The target is Macro domain-containing protein, with the sequence: MNAFHQDGSRPAADQIFVFGSNLSGIHGGGAARAAYDYYGAEWGVRGSVGMTGHCYAIPTKAEGITHTLDLDDIRVFIDAFVAYTKAHPNLKFFVTRVGCGLAGLKDEDIAPMFKGAVNCDFAEEWKPYLE

The starting design is an 82-residue minibinder: PTEEQRRAIDDNIARLYRLARQVIRAETDEERRSLLDEAEDAFDRFLGVGGYTPRDLRFAVHLYAGVEARNGEDTTAVFALT

Backbone model:
């Protein structure tokens, strides 16, 4: 059963913080900076994709933060996240608006890609796309 | 990794990436299965190269797991590699 959180909410202690990363793992701003500062995300390549600290990184920007990845590229990594949630049914996830902050992507393009994910707490703004 | 290893690692990851993009757009179970067979070959070759970094492994695992998931396969074992 998926849930929806209000803007400005914090993840519960047992929720894995899911954020948009760059392929270099340079967590300088936005949700990535919060992941690094508060939730144990590793700086560099170890924190660029997948589980890192109490976080899960989904790449949305290229190495060196040079540009936003194409939606087809981002979809590949979101598909892997969705698969990960199904493979780990005991884990809970607090999902930010991945890619919709500094990467500049639109909720309408990204949110639908998360259909099928389990045990996720999504941003309330994504409700129209996921229900 | 050596220069030769780096090229082989990158080639297999690039192949996995293309296959993962293709499986998203596949229209039949037969197409998805064919892409999975190719992805398994690329992943096996990647694992066999040696010298890959933790980042390389995380990428390859996530790309291959996406292809497995699109085929309804259990991804638990592949994610455990990381």
């Amino acid at each position: 059963m998926n849930a929806f959180h209000q803007d400005g909410s914090r993840p519960a202690a047992d929720q894995i913080f899911v954020f948009g990363s760059n392929l270099s793992g340079i967590h300088g701003g936005g949700a990535a900076r919060a992941a690094y500062d508060y939730y144990g995300a590793e700086w560099g390549v170890r924190g660029s994709v997948g589980m890192t600290g109490h976080c899960y990184a989904i790449p949305t920007k290229a190495e060196g933060i040079t540009h936003t990845l194409d939606l087809d590229d981002i979809r590949v990594f979101i598909d892997a996240f969705v698969a990960y949630t199904k493979a780990h049914p005991n884990l809970k996830f607090f999902v930010t608006r991945v890619g919709c902050g500094l990467a500049g992507l639109k909720d309408e393009d990204i949110a639908p890609m998360f259909k099928g994910a389990v045990n996720c707490d999504f941003a309330e703004e994504w409700k129209p796309y996921l229900e | 990794p050596t220069e030769e290893q780096r090229r082989a690692i990158d080639d297999n990851i690039a192949r996995l990436y293309r296959l993962a993009r293709q499986v998203i757009r596949a229209e039949t179970d037969e197409e998805r299965r064919s892409l999975l067979d190719e992805a398994e070959d690329a992943f096996d070759r990647f694992l066999g190269v040696g010298g890959y970094t933790p980042r390389d492994l995380r990428f390859a695992v996530h790309l291959y797991a996406g292809v497995e998931a699109r085929n309804g396969e259990d991804t638990t074992a592949v994610f455990a590699l990381t």

All structures and binding effects described here are computed, and would take experiments to confirm.

## Mutant 1: R21->K

R21, on binder helix 1, forms salt bridges with the target's D72 and D73. What does R21->K do?

It is predicted to strengthen binding, and the mutant becomes the baseline, the design that later mutants are built on and compared with. K21 keeps the salt bridge to D73 and also packs against that residue, while binder I24 gains contact with target D79. Lysine may fit better here by offering the same charge on a smaller end group.

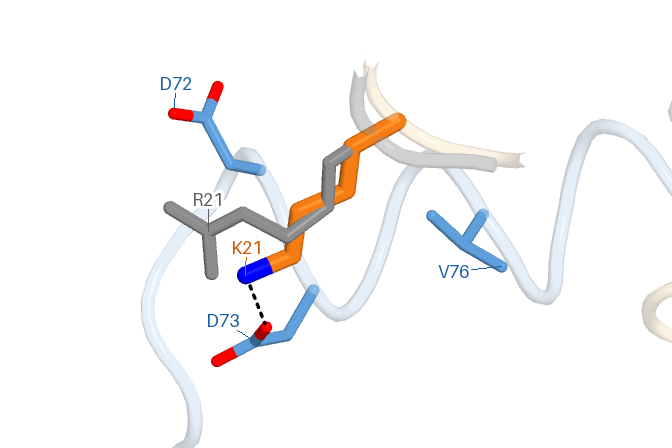
R21->K beside target D72, D73 and V76, with the old side chain gray, the new one orange and target residues blue. Dashes in these pictures mark polar contacts in a single prediction; the discussion ignores those that don't recur across predictions.

## Mutant 2: R25->H

One turn along, binder R25 makes a salt bridge with target D72. How does R25->H compare?

The calculation favors it, so H25 joins K21 in the baseline. Histidine hydrogen-bonds to D72, and binder I24 loses its contact with target D79. A compact hydrogen-bonding partner seems to be enough for this aspartate, perhaps because it has less flexibility to give up than arginine.

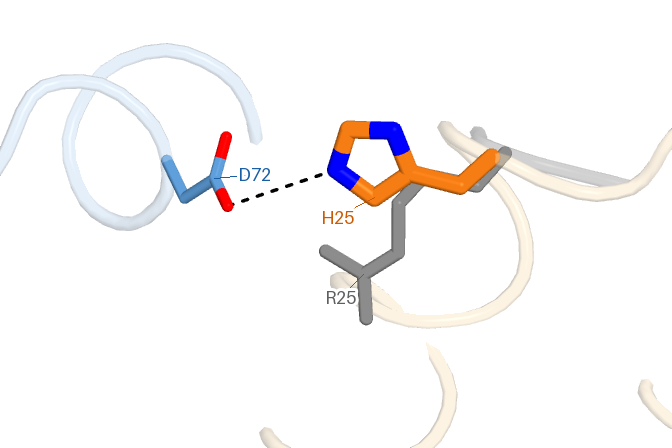
R25->H next to target D72.

## Mutant 3: Y17->R/A69->S

Binder Y17, on helix 1, hydrogen-bonds to target D73 and packs against D73 and V76. A69, on helix 3, only grazes target A83. What follows from Y17->R/A69->S?

The pair is predicted to weaken binding and is dropped. R17 forms a salt bridge with D73 but lacks the ring's packing, and S69 brushes target D79 and A83. Binder K21 exchanges its V76 contact for a salt bridge with target D70. Lost nonpolar contact is a plausible cause, though this mutant cannot separate the two substitutions.

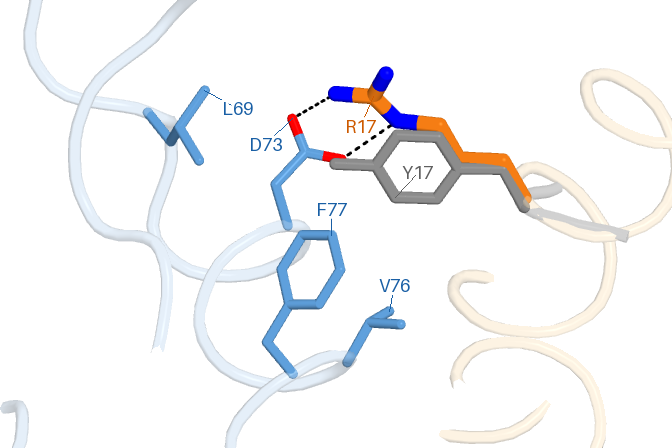
Y17->R among target L69, D73, V76 and F77.

## Mutant 4: T75->F

T75, on binder helix 4, makes only glancing contact with target A83 and A87. What happens with T75->F?

It is strongly disfavored by the calculation. The complex cannot be modelled reliably, so there are no new contacts to interpret. One possibility is that the gap beside the target helix is too narrow for a phenyl ring.

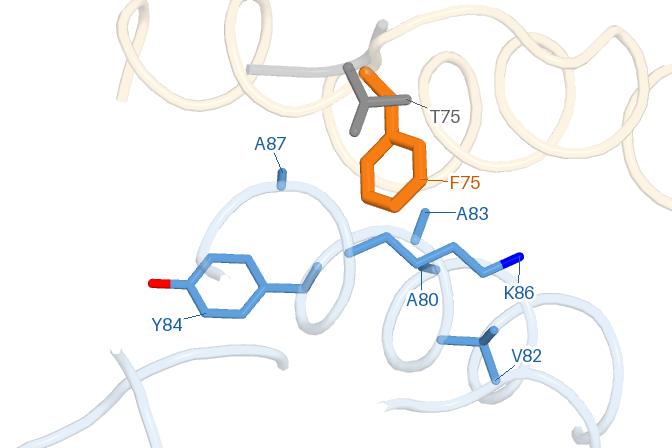
T75->F, overlaid on the baseline's pose, with target A80, V82, A83, Y84, K86 and A87.

## Mutant 5: Y17->Q

Binder Y17 provides both a hydrogen bond to target D73 and packing against D73 and V76. How does Y17->Q fare?

Predicted binding is much weaker. Q17 still hydrogen-bonds to D73, but the packing disappears, as does binder K21's contact with V76. This suggests that tyrosine's nonpolar ring matters more than its hydroxyl.

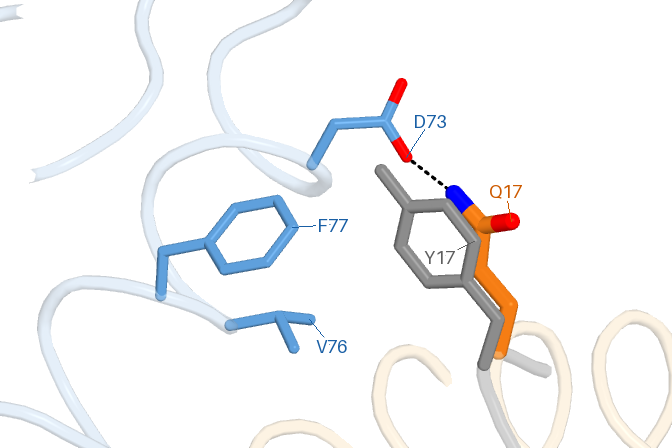
Y17->Q facing target D73, V76 and F77.

## Mutant 6: Y17->R

The baseline still has Y17 against target D73 and V76. What does Y17->R do by itself?

The calculation strongly disfavors it. As in mutant 3, R17 pairs with D73, and binder K21 leaves V76 and pairs with target D70. Extra salt bridges apparently cannot replace the ring's packing. The double mutant suffered less, so A69->S may have softened the loss, although its faint contacts do not show how.

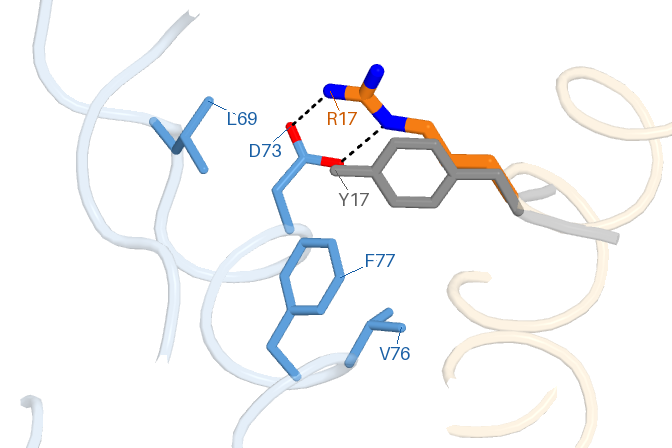
Y17->R with target L69, D73, V76 and F77.

## Mutant 7: I24->Y

I24, on binder helix 1, rests against target R75 and V76. What is the effect of I24->Y?

It is predicted to weaken binding greatly. Y24 touches R75 but not V76, and binder K21 loses V76 as well. The long, flat ring probably cannot nestle beside the valine as a compact, branched isoleucine does.

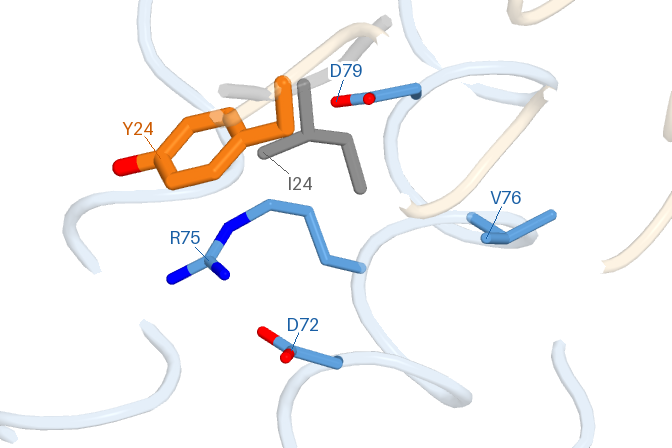
I24->Y near target D72, R75, V76 and D79.

## Mutant 8: F79->L

F79, on binder helix 4, lies against target A83 and Y84. Where does F79->L, which stays hydrophobic, leave the design?

Computed binding falls far below the baseline's. L79 retains Y84 but loses A83, and over on helix 1, binder Y17, K21 and I24 all lose target V76. The broad ring may help seat the whole binder, which would explain effects so far from the substitution.

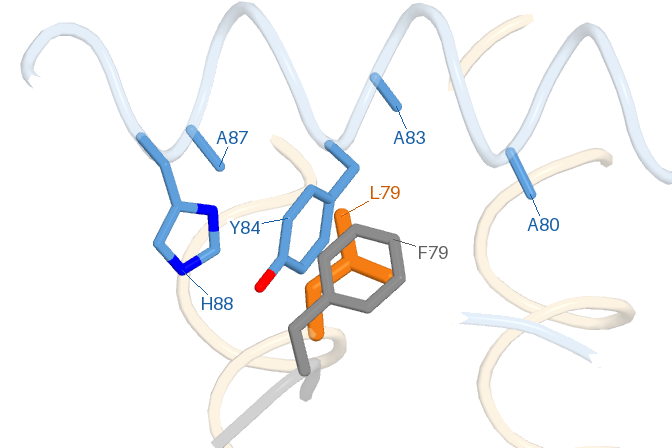
F79->L alongside target A80, A83, Y84, A87 and H88.

## Mutant 9: R58->A/F79->R

R58, on binder helix 3, hydrogen-bonds to the backbone of target loop residues R46 and V49, while binder F79 covers target A83 and Y84. What comes of R58->A/F79->R?

The combination is heavily disfavored by the calculation. A58 makes no lasting target contact, and R79 packs against target A87 instead. Binder V78 picks up Y84, but K21 and I24 lose packing against target D73 and V76, respectively. The missing backbone bonds and the missing ring could both contribute, in unknown shares.

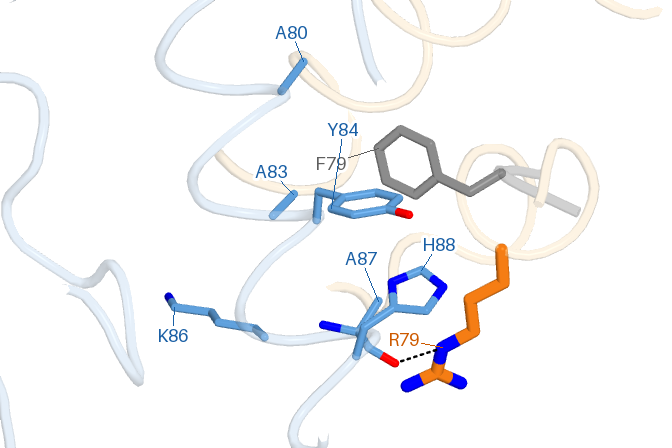
F79->R with target A80, A83, Y84, K86, A87 and H88.

## Mutant 10: F59->V

F59, on binder helix 3, packs against V49 in a target loop. How does the design respond to F59->V?

Binding is predicted to weaken sharply. V59 hardly reaches V49, and binder Y17 loses contact with target V76. Valine is probably too short to span the gap, and its branching near the backbone also suits a helix less well.

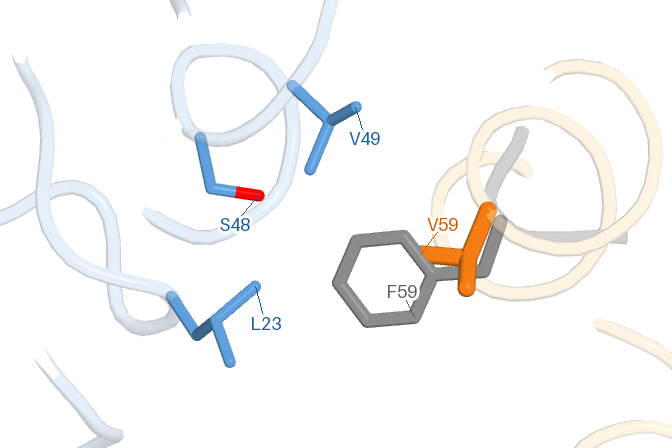
F59->V opposite target L23, S48 and V49.

## Mutant 11: H62->W

H62, on binder helix 3, sits against target V49 and A80. What should be expected of H62->W?

The calculation disfavors it by a wide margin. W62 packs against target G50, Y56, A80 and Y84 and hydrogen-bonds to Y56, so the contacts do not readily explain the result. The larger ring may crowd the site, since touching more residues need not mean fitting them well.

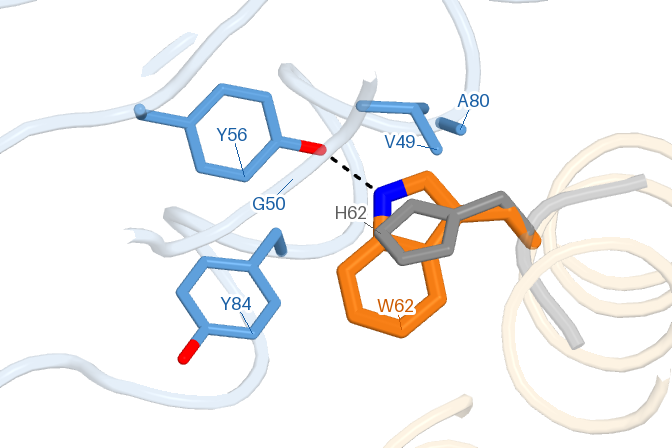
H62->W amid target V49, G50, Y56, A80 and Y84.

## Mutant 12: T75->W

Binder T75 lies just within reach of target A83 and A87. What does T75->W bring?

It brings a large predicted loss of binding, and the model gives no dependable arrangement of the complex. Together with the phenylalanine result, this suggests that a lightly touching position can still lack room for an aromatic ring.

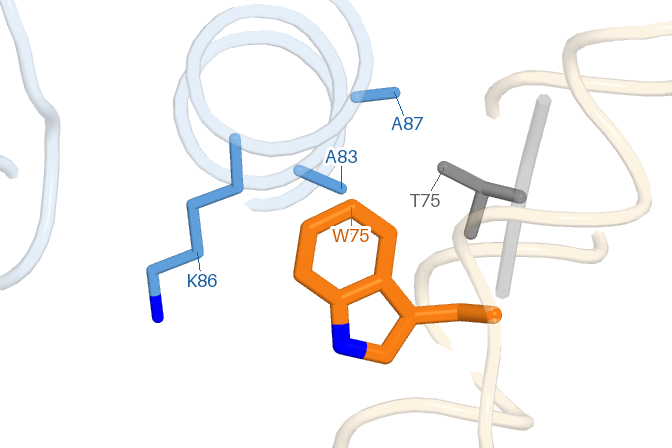
T75->W beside target A83, K86 and A87.

## Mutant 13: K21->Y

In the baseline, K21 packs against target D72, D73 and V76 and forms a salt bridge with D73. How does K21->Y compare?

It is predicted to weaken binding severely. The binder's placement becomes too uncertain for contacts to be assigned. Removing a positive charge beside two aspartates and inserting a rigid ring plausibly harms both charge pairing and fit.

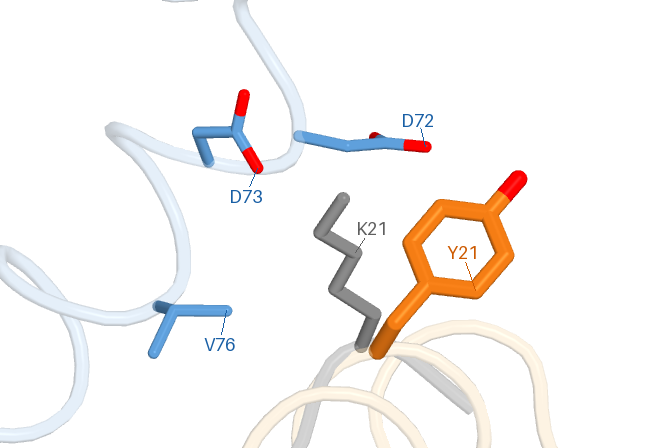
K21->Y, superimposed on the baseline's pose, with target D72, D73 and V76.

## Mutant 14: R55->A

R55, on binder helix 3, hydrogen-bonds to the target's L23 backbone, packs against its V45 and forms a salt bridge with its E63. What results from R55->A?

The substitution is favored by the calculation and enters the baseline. A55 keeps only the V45 contact, so the contacts alone do not account for the gain. Arginine's polar bonds may not repay the cost of immobilizing it and stripping away water, while alanine is good at supporting a helix.

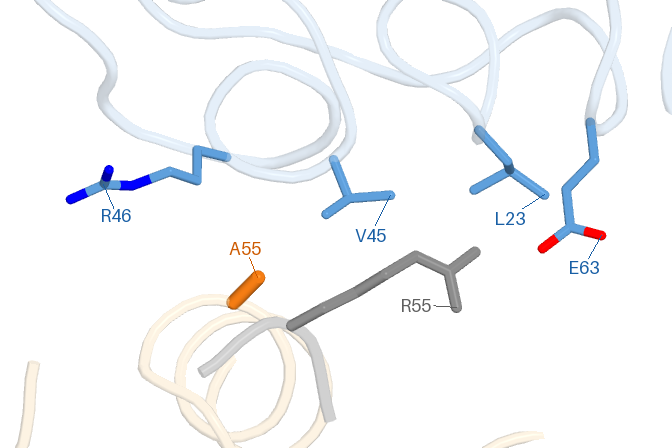
R55->A near target L23, V45, R46 and E63.

## Mutant 15: F59->A

In the new baseline, binder F59 touches target L23, V49 and F77. What does F59->A do?

Predicted binding drops steeply. A59 has no persistent contact with the target. Binder R58 gains packing against target R46, while K21 loses it against target D72. As with valine, a short side chain probably leaves this hydrophobic patch unfilled.

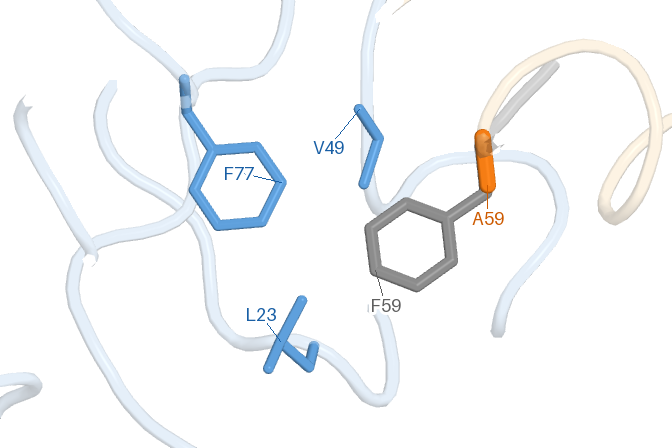
F59->A facing target L23, V49 and F77.

## Mutant 16: F59->M/G66->A

Binder F59 contacts target L23, V49 and F77, whereas G66, further along helix 3, has no stable target partner. How does F59->M/G66->A fare?

The pair is predicted to strengthen binding, and both substitutions are carried forward. M59 retains V49 and F77, and A66 meets target V76. Binder L63 gains target F77 and binder T75 gains target A83, while binder I24 and F79 lose target V76 and A87, respectively. Methionine may supply the needed reach more flexibly as alanine's methyl group fills a small gap, but neither can be credited alone.

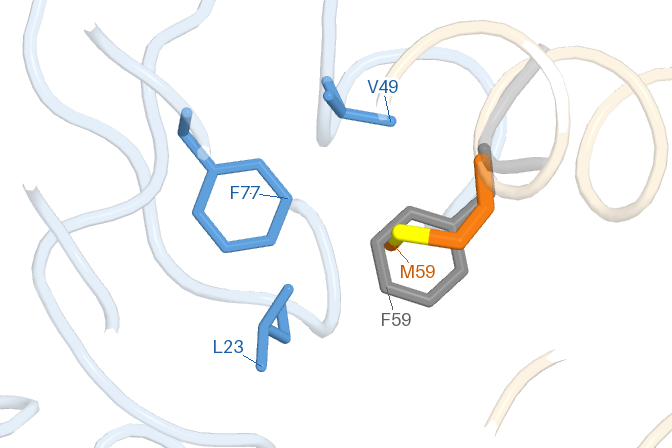
F59->M with target L23, V49 and F77.

## Mutant 17: Y17->L/T76->S

Binder Y17 now hydrogen-bonds to target D73 and packs against D73 and F77. T76, on binder helix 4, skims target A87. What is the effect of Y17->L/T76->S?

Predicted binding is about the same, and the baseline stays. L17 gives up the hydrogen bond and packs against target V76, while S76 remains marginal at A87. Hydrophobic packing at position 17 appears able to stand without the hydrogen bond, though leucine is not tested alone.

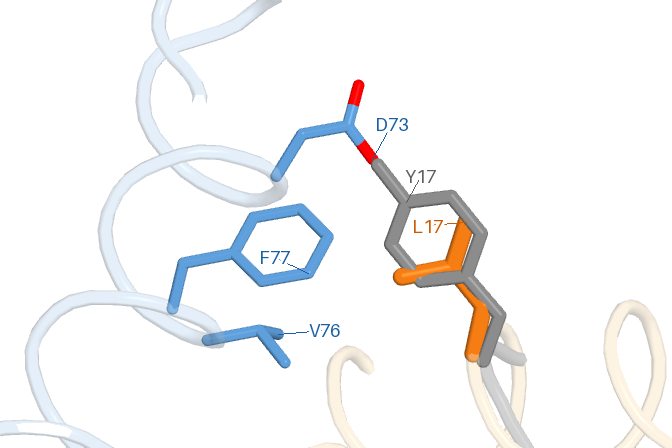
Y17->L next to target D73, V76 and F77.

## Mutant 18: Y17->R

With A55, M59 and A66 in the binder, Y17 lies against target D73 and F77. How does Y17->R behave in this setting?

It is strongly disfavored by the calculation, and this time no trustworthy bound structure emerges. The changes on helix 3 do not seem to remove the need for a nonpolar side chain at position 17.

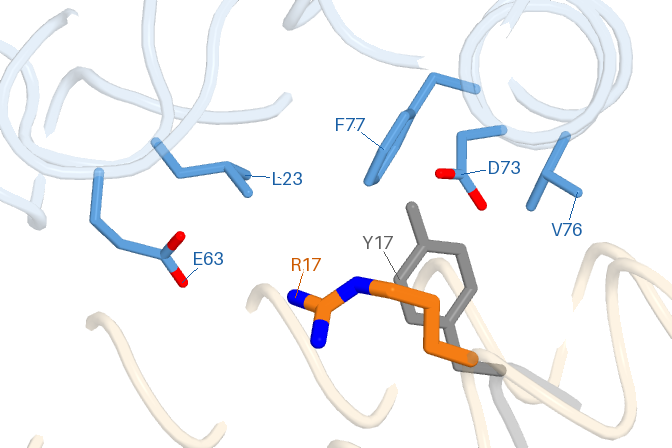
Y17->R among target L23, E63, D73, V76 and F77.

## Mutant 19: Y17->W

Binder Y17 offers its hydroxyl to target D73 and packs against D73 and F77. What happens with Y17->W?

The calculation shows no clear preference, so tyrosine is retained. W17 makes the same packing contacts and also hydrogen-bonds to D73. Like tyrosine, tryptophan combines an aromatic surface with a hydrogen-bond donor, which likely lets it fill the same role.

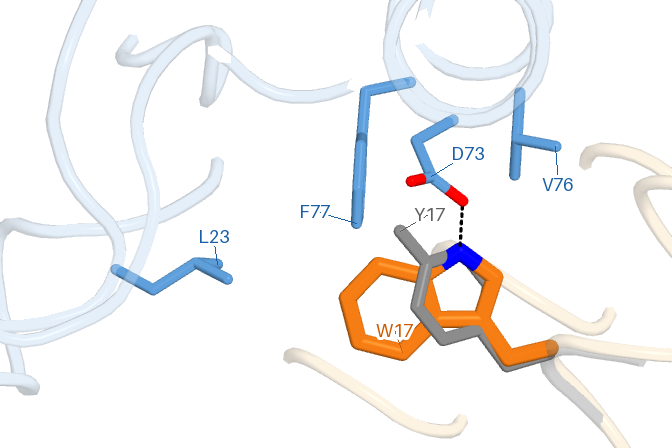
Y17->W beside target L23, D73, V76 and F77.

## What this target wants from a binder

The best design overall is mutant 16, which carries R21->K/R25->H/R55->A/F59->M/G66->A. It is predicted to bind far more strongly than the start, and its interface is modelled with confidence.

Its sequence is: PTEEQRRAIDDNIARLYRLAKQVIHAETDEERRSLLDEAEDAFDRFLGVGGYTPADLRMAVHLYAAVEARNGEDTTAVFALT

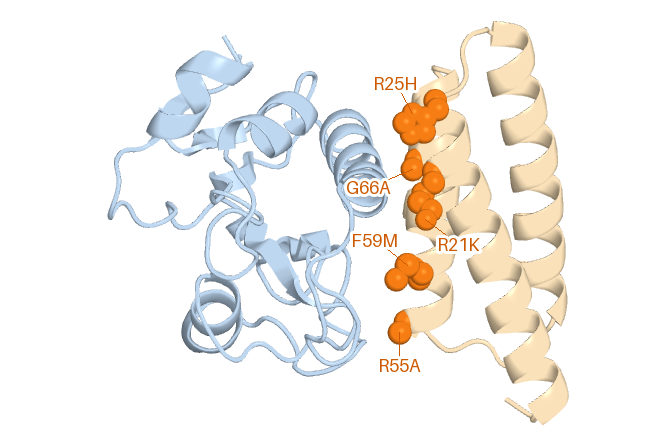
The whole final complex, with the target pale blue, the binder pale orange and side chains that differ from the start as orange spheres.

On binder helix 1, the predictions favor a sizable hydrophobic or aromatic residue at 17, lysine at 21 and histidine at 25 facing the target's acidic D72 and D73, and isoleucine over tyrosine at 24.

On helix 3, they favor alanine at 55 and a long nonpolar side chain at 59 to reach target V49 and F77, with methionine there plus alanine at 66 the best combination tried. Histidine is preferred to tryptophan at 62. Binder R58 holds the target loop's backbone, though its value is never tested alone. On helix 4, the preference is for phenylalanine at 79 against target A83 and Y84, and a small residue such as threonine at 75.

The calculations argue against arginine or glutamine at binder position 17, short side chains at 59, leucine at 79, and bulky rings at 21, 24, 62 or 75. Overall, they tend to favor well-fitted nonpolar contact over extra salt bridges or sheer size.